# Fitting a minibinder to a strand edge of HrgA

An exposed protein strand poses a twofold chemical problem. Its backbone needs hydrogen-bond partners to replace water, while the side chains around it need a surface that matches their shape and charge. The site on the HrgA protein of Brachyspira intermedia offers such a strand, flanked by a mixture of greasy and acidic residues.

Target sequence: MKWGTPDIVAVTFKDYINKSVLKLFNHINLPTTELYAYELKLKLTLGSLTEYYFQALSNSGWANEAWLVAMEIDENNYDELMEEIKRLNQSFGVGVIKLDYNNPEDSEILFSAKKRNYLDIDTMHKLCYNRQFQDFINDVNEILEAKDKSKNHIISSLINSGRFNNPN

Starting minibinder, 65 residues: MTRNYAQAGRYAVAIEEDEETGSVAIQVQDLETGEVVDLDPDDPAGRAVLNNHPIIRALLRLRRR

A model of the two together, with the target as the first chain:
């Protein structure tokens, strides 16, 4: 099993939710942010699907949603491939996206990810040995700690906090 | 408001949506240089710049759904 970081990591903050509700969820250990992990693959075939799907599944332990993203779906076995992807999605809950690299607006969700509320803290700890993942976690913390969200956009707030003024 | 933040290799992308007004703010940062571009999703110039990062744009558009 590969221990690497996902190709893309993302987080969503639902700031429209009542602040007291958000505080309650934090107190009782329910998620108030949503973490996403995406594994990018060029092409899905019957021969590659299982390996690639389980690579994406490895992120389910620490991310609320884990996704497999493919630029091509093998047309030679399309119906059988789609049935196998459906079975894997029903069993393991990793979502699958067909990414149209040339026309990104034509990209589509083939199967949605199942959202998980429990995240493995030990896995996240180990992933922080990768500097980019550590930087992502630091950014999430800075975004959560910002008190006046309406005055600055996320990236402007991170710059003002000195992220690029502290290279090491 | 709903705020999204993503990192994909060299780039970070932030998308902030105000559900009441429907307004959307998009920032893309080159994590190697620190340069930031503000993108308007309805502006052709902004769309041209965003096309240089099609994977991030596609993934963030799909998450809006």

The binder's first strand pairs with the target's V9, V11 and F13. Its other strands lie against the target's I154 and I155, and its second helix covers a patch that includes the target's Y38, I97 and L99.

All structures and changes in binding here are computed, and none has been checked by experiment. Each design makes substitutions in the best binder so far, called the parent, and is compared with it.

## 1. E19D and Q27W

E19D with Q27W gives a predicted loss, and the parent stays. The binder's Q27, on the third strand, hydrogen bonds to the target's S156 and the backbone of I155. Tryptophan still touches I155 but makes neither bond, a plausible cost. Loop position 19 only grazes the target's Y16 with either acid.

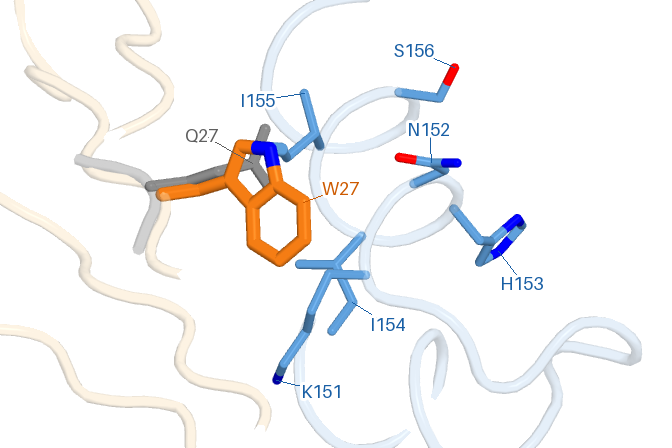
Q27W beside target H153, I155 and S156, with the old side chain gray, the new one orange and target residues blue. Dashes in these pictures mark polar contacts in a single prediction; the text counts only contacts that most of the models share.

## 2. N4H and R61Y

N4H with R61Y is predicted to bind more tightly and becomes the parent. On the first strand, histidine keeps asparagine's hydrogen bond to the target's T12. On the second helix, tyrosine rests against the target's E105, as arginine did. These similar contacts do not explain the gain, and neither substitution can be credited alone.

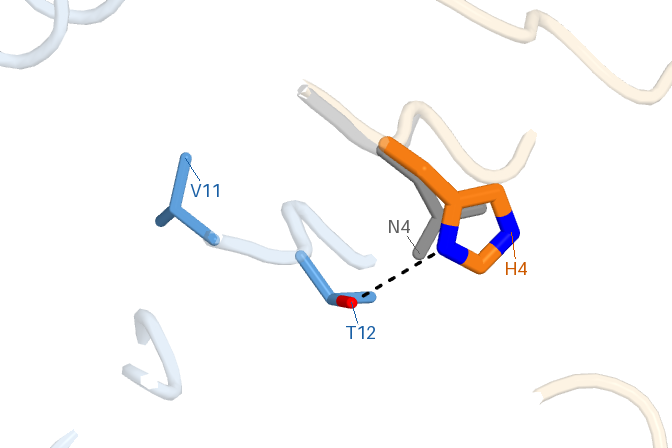
N4H beside target V11 and T12.

## 3. Y5L and V28K

Y5L with V28K brings a large predicted loss and is dropped. The binder's Y5 reaches from the first strand into a hydrophobic pocket and hydrogen bonds to the target's D139. Leucine keeps the backbone pairing and touches the target's V11, F136 and L158, but loses I143, I154 and the bond to D139. Position 28 hardly meets the target either way, so the missing tyrosine is the likelier cause.

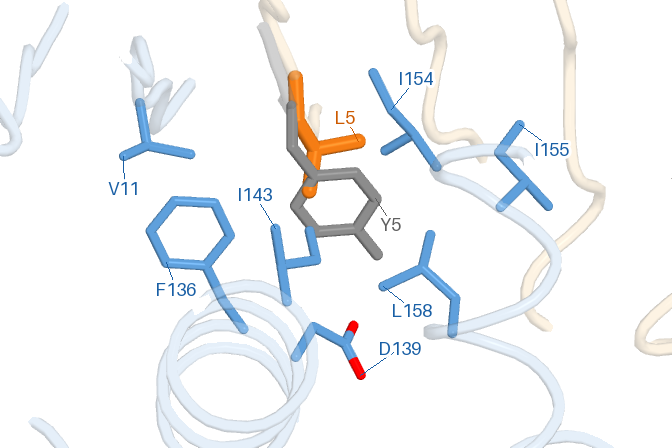
Y5L among target V11, F136, D139, I143, I154 and L158.

## 4. V49I and A58L

V49I with A58L leaves predicted binding about the same, so the parent is kept. Position 49, in the first helix, has no lasting target contact. In the second helix, leucine 58 trades alanine's contact with the target's P104 for one with V69 and keeps L99. Neighboring binder residues both gain and lose contacts, suggesting that the extra bulk mostly rearranges the packing.

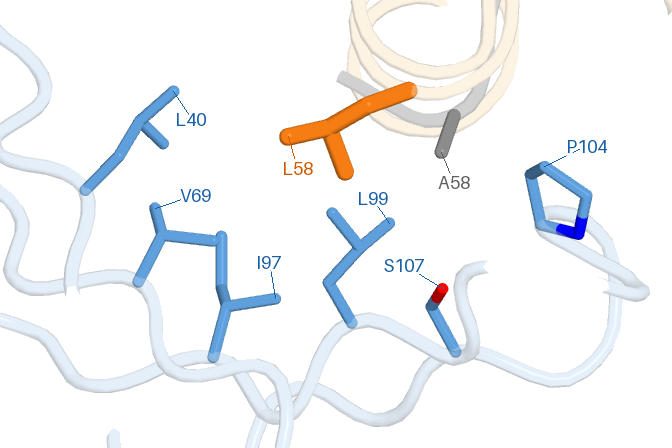
A58L near target V69, L99 and P104.

## 5. Q7R and R47Q

With Q7R and R47Q, predicted binding is essentially unchanged, and neither is carried forward. On the first strand, arginine 7 turns glutamine's hydrogen bond with the target's D139 into a salt bridge and also touches D135. However, it sits near the target's R163, where repulsion may offset some of the attraction. Position 47, in the first helix, stays clear of the target.

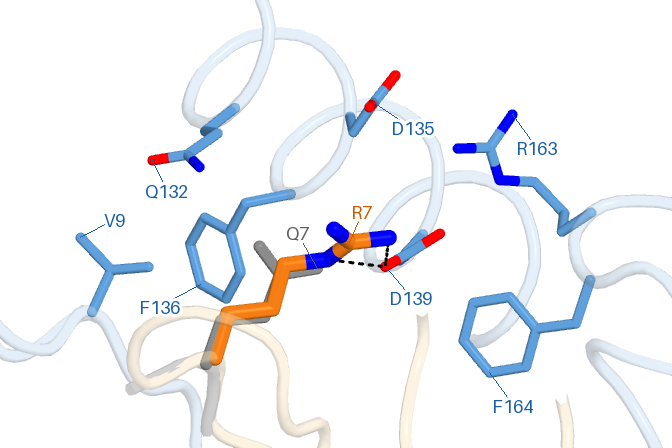
Q7R near target D135, F136, D139 and R163.

## 6. R3N and A14E

R3N with A14E is predicted to bind far more weakly and is discarded. In the parent, the binder's R3 lies against the target's F13 and forms a salt bridge with D15, while A14, on the second strand, nestles against the target's I154 and I155. The variant cannot be placed reliably on the target, so its contacts are unknown. Burying a glutamate against isoleucines could be costly, though R3N may also contribute.

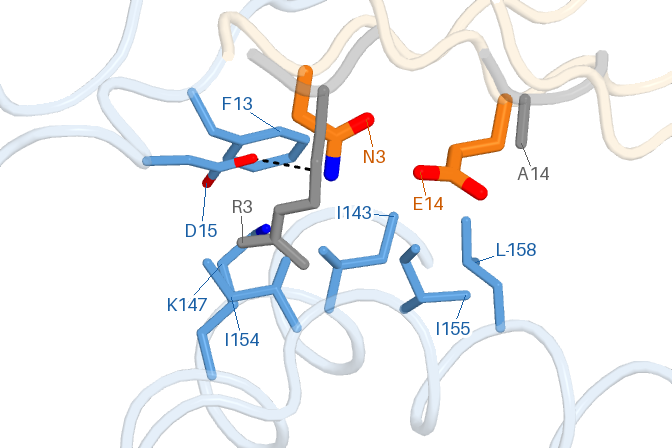
R3N and A14E with target F13, D15, I154 and I155.

## 7. Q7R and R63L

Q7R with R63L produces a large predicted gain, making this the new parent. Arginine 7 again forms a salt bridge with the target's D139. At the end of the second helix, R63 gives up a hydrogen bond to the target's Y36 and a salt bridge with E65, and its leucine replacement only brushes A10. Nearby, the binder's Y61 gains the target's P104 and S107, and the backbone of binder L62 bonds to the target's Y38.

Since Q7R brought no predicted gain alongside R47Q, R63L probably matters, perhaps by letting the helix settle differently. The two may also depend on each other.

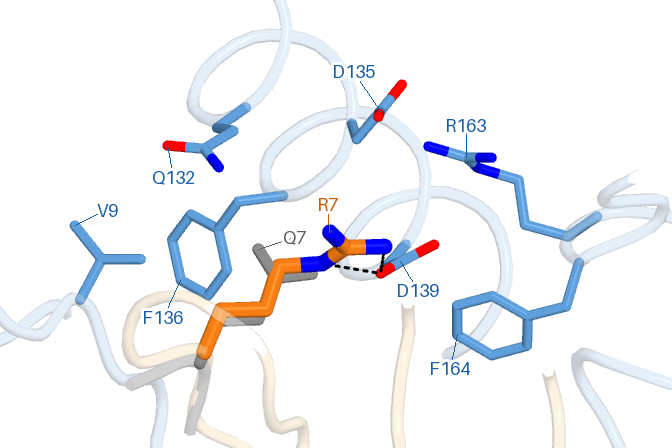
Q7R with target D135, F136, D139 and R163.

## 8. Y5R and A6L

A large predicted loss follows Y5R with A6L, and the parent stands. No dependable bound structure emerges. Arginine puts a charge where the binder's Y5 filled a mostly hydrophobic pocket, and leucine adds bulk where A6 met the target's A10. Either could disturb the paired strands.

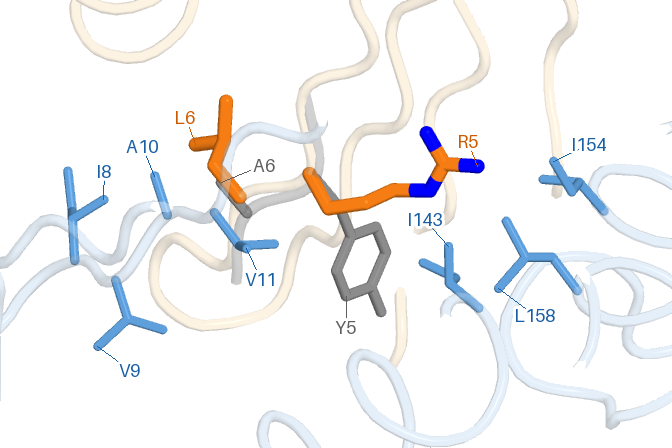
Y5R and A6L near target A10, V11, I143 and L158.

## 9. L59D and L62V

L59D with L62V is predicted to weaken binding greatly and is set aside. In the parent's second helix, L59 touches the target's I8, and L62 lies against Y38 and I97. Neither replacement holds a target contact, and the binder shifts position. A charge at one position and a shorter side chain at the other probably loosen the helix's hydrophobic footing.

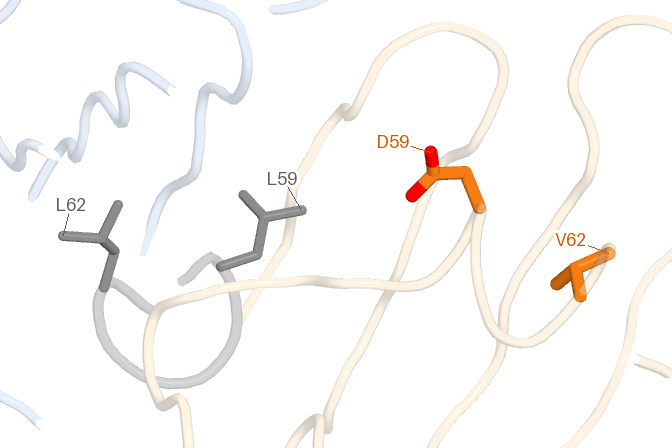
L59D and L62V, with the old binder laid onto the new pose and no target residue close enough to draw.

## 10. M1K and R3L

M1K with R3L makes little predicted difference, and the parent remains. At the binder's N-terminus, lysine keeps the backbone bond to the target's D15 but loses the one to Y16. Leucine 3 gives up the salt bridge with D15, yet still pairs with and touches the target's F13, and it escapes the like charge of the target's K149. The salt bridge therefore looks dispensable in this combination.

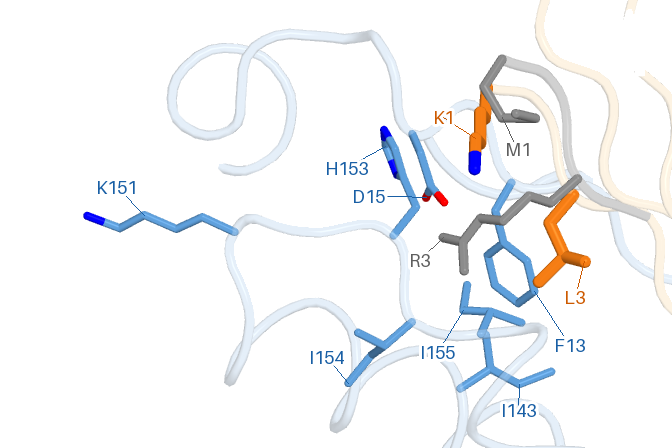
M1K and R3L near target F13, D15 and I155.

## 11. A6M and R57Q

A6M with R57Q is predicted to bind more weakly and is not kept. Methionine 6 adds the target's I8 to alanine's contact with A10. In the second helix, glutamine 57 still touches the target's P104 but loses arginine's hydrogen bond to the Y101 backbone. The cost could lie in that bond or in crowding along the strand.

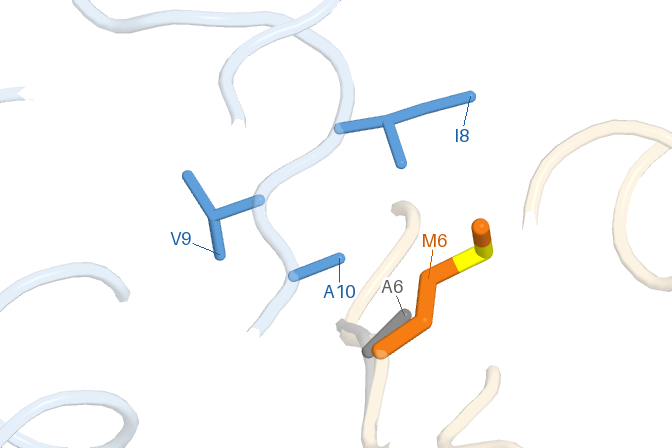
A6M beside target I8, V9 and A10.

## 12. Q27E and L62F

Q27E and L62F together give a predicted loss, leaving the parent in place. Glutamate 27 preserves the hydrogen bonds to the target's S156 and adds one to the I155 backbone, though partly burying its charge may be costly. Phenylalanine 62 reaches the target's L99 but loses the backbone bond to Y38. The binder's R65 also lets go of the target's Y38 and W67, hinting that the ring displaces the helix end.

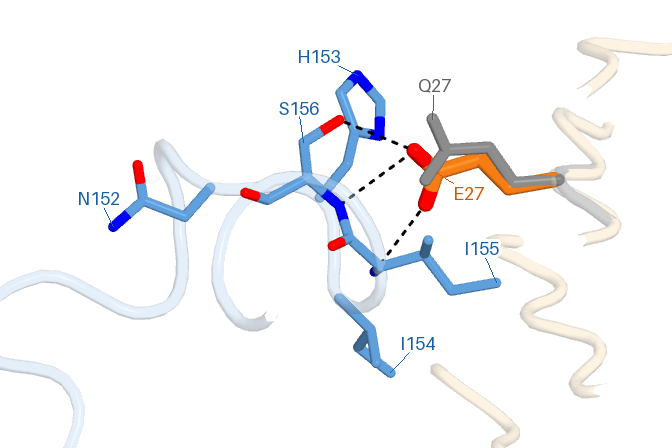
Q27E near target H153, I155 and S156.

## 13. A8I and L62F

For A8I with L62F, the result is a predicted loss, and both are dropped. On the first strand, isoleucine 8 touches the target's I8, just as alanine did. Phenylalanine 62 gains the target's L99 but leaves Y38, and the binder's R65 again loses its bond to that tyrosine. The repeated pattern points toward L62F, although it is never tested alone.

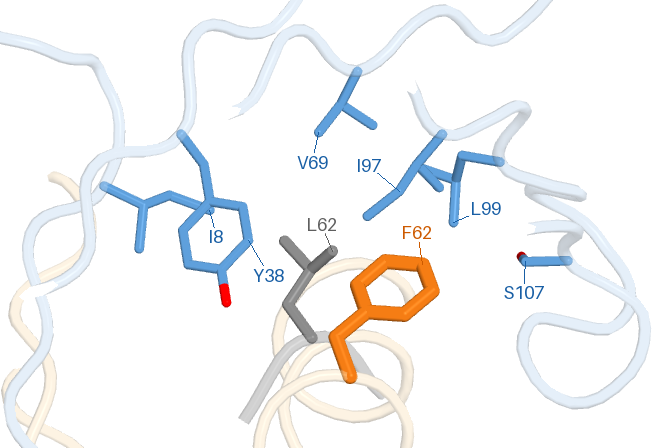
L62F among target Y38, I97 and L99.

## 14. Y5R and R7S

Y5R with R7S is predicted to bind much more weakly, so the parent holds. Arginine 5 takes over the salt bridge with the target's D139 but makes none of tyrosine's hydrophobic contacts. Serine 7 keeps only its backbone pairing, losing the target's D135, F136 and D139. Strand pairing and a relocated salt bridge apparently cannot replace the lost packing.

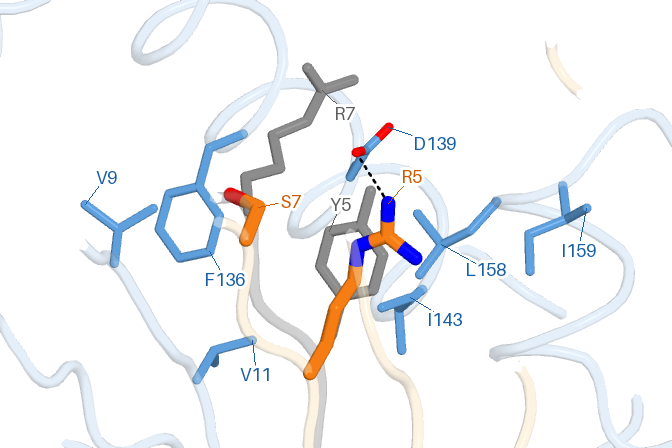
Y5R and R7S near target V11, F136, D139 and I143.

## 15. A6N and R7K

A6N with R7K yields a large predicted loss and goes no further. The binding geometry is too uncertain to read contacts from. Asparagine puts a polar group where the binder's A6 faced the target's A10, while lysine keeps the charge of R7 but lacks its flat, hydrogen-bonding guanidinium group. Their effects cannot be separated.

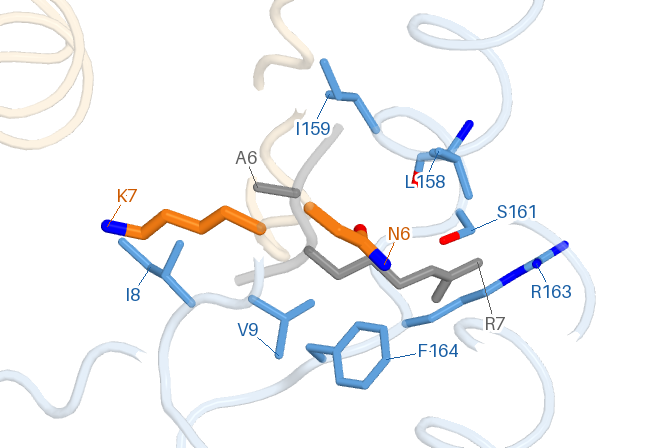
A6N and R7K near target I8, V9, R163 and F164.

## 16. R7Q and L59F

The outcome of R7Q with L59F is a large predicted loss, and the parent is retained. Glutamine 7 reduces the salt bridge with the target's D139 to a hydrogen bond and loses D135. Phenylalanine 59 touches the target's I8, as leucine did. Arginine may matter more once L63 is present, or the ring may fit the helix face poorly.

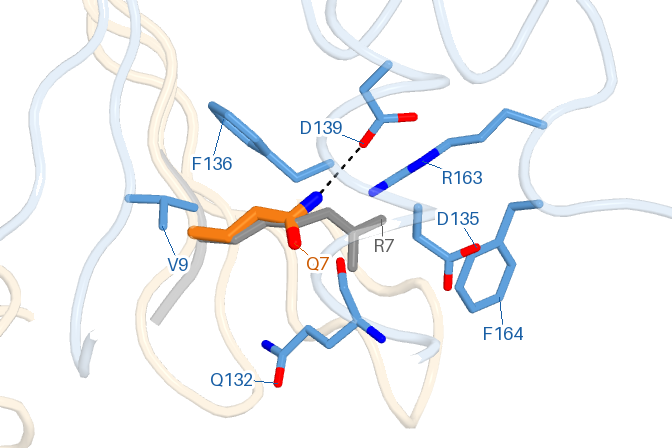
R7Q near target D135, F136, D139 and R163.

## 17. E19P and I56P

E19P with I56P is predicted to bind more weakly and is not adopted. Proline 19 loses the loop's contact with the target's Y16. Position 56 does not touch the target with either residue, but proline can distort a helix, which might explain why the binder's A58 loses the target's L99.

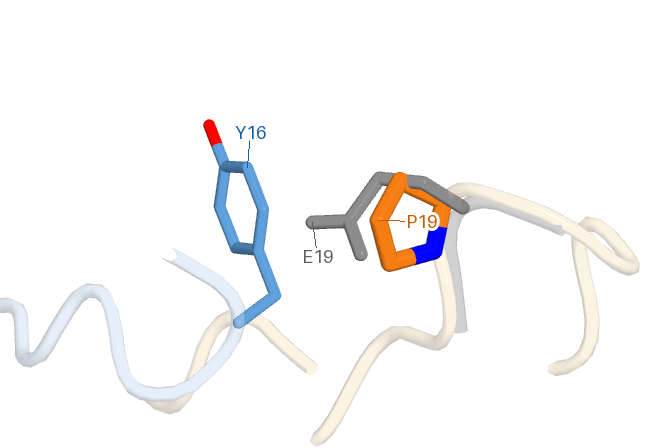
E19P near target Y16.

## What this target wants from a binder

The best binder is design 7, which carries N4H, Q7R, R61Y and R63L. It is predicted to bind far more tightly than the starting design, with a confidently modelled interface.

Final sequence: MTRHYARAGRYAVAIEEDEETGSVAIQVQDLETGEVVDLDPDDPAGRAVLNNHPIIRALLYLLRR

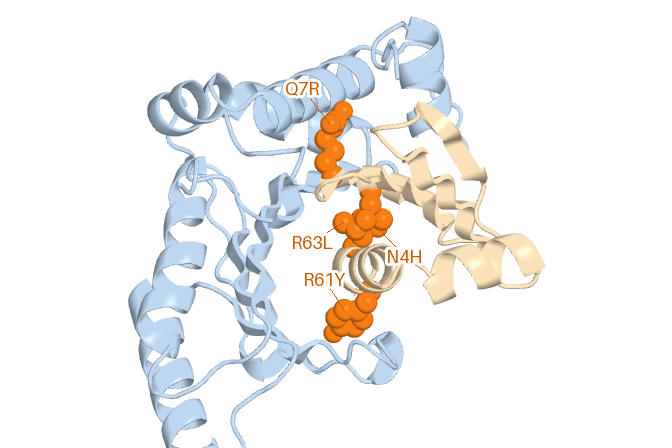
The final complex, with the target pale blue, the binder pale orange and side chains that differ from the start as orange spheres.

Substitutions came in pairs, so preferences at single positions are inferences. The predictions favor a first strand paired with the target's V9, V11 and F13, with tyrosine at binder position 5 to fill the hydrophobic pocket and bond to the target's D139. They favor arginine at 7 together with leucine at 63, and histidine at 4 together with tyrosine at 61. Small alanines suit binder positions 6 and 14, and a neutral glutamine at 27 suits the target's S156. On the second helix, leucines at 59 and 62 fit the patch formed by the target's I8, Y38 and I97. Positions 1, 3 and 58 appear more tolerant.

The predictions argue against replacing the binder's Y5, placing acids at 14 or 59, using phenylalanine at 59 or 62, and putting proline within the second helix. A contact gained through a larger side chain is no assurance of tighter predicted binding.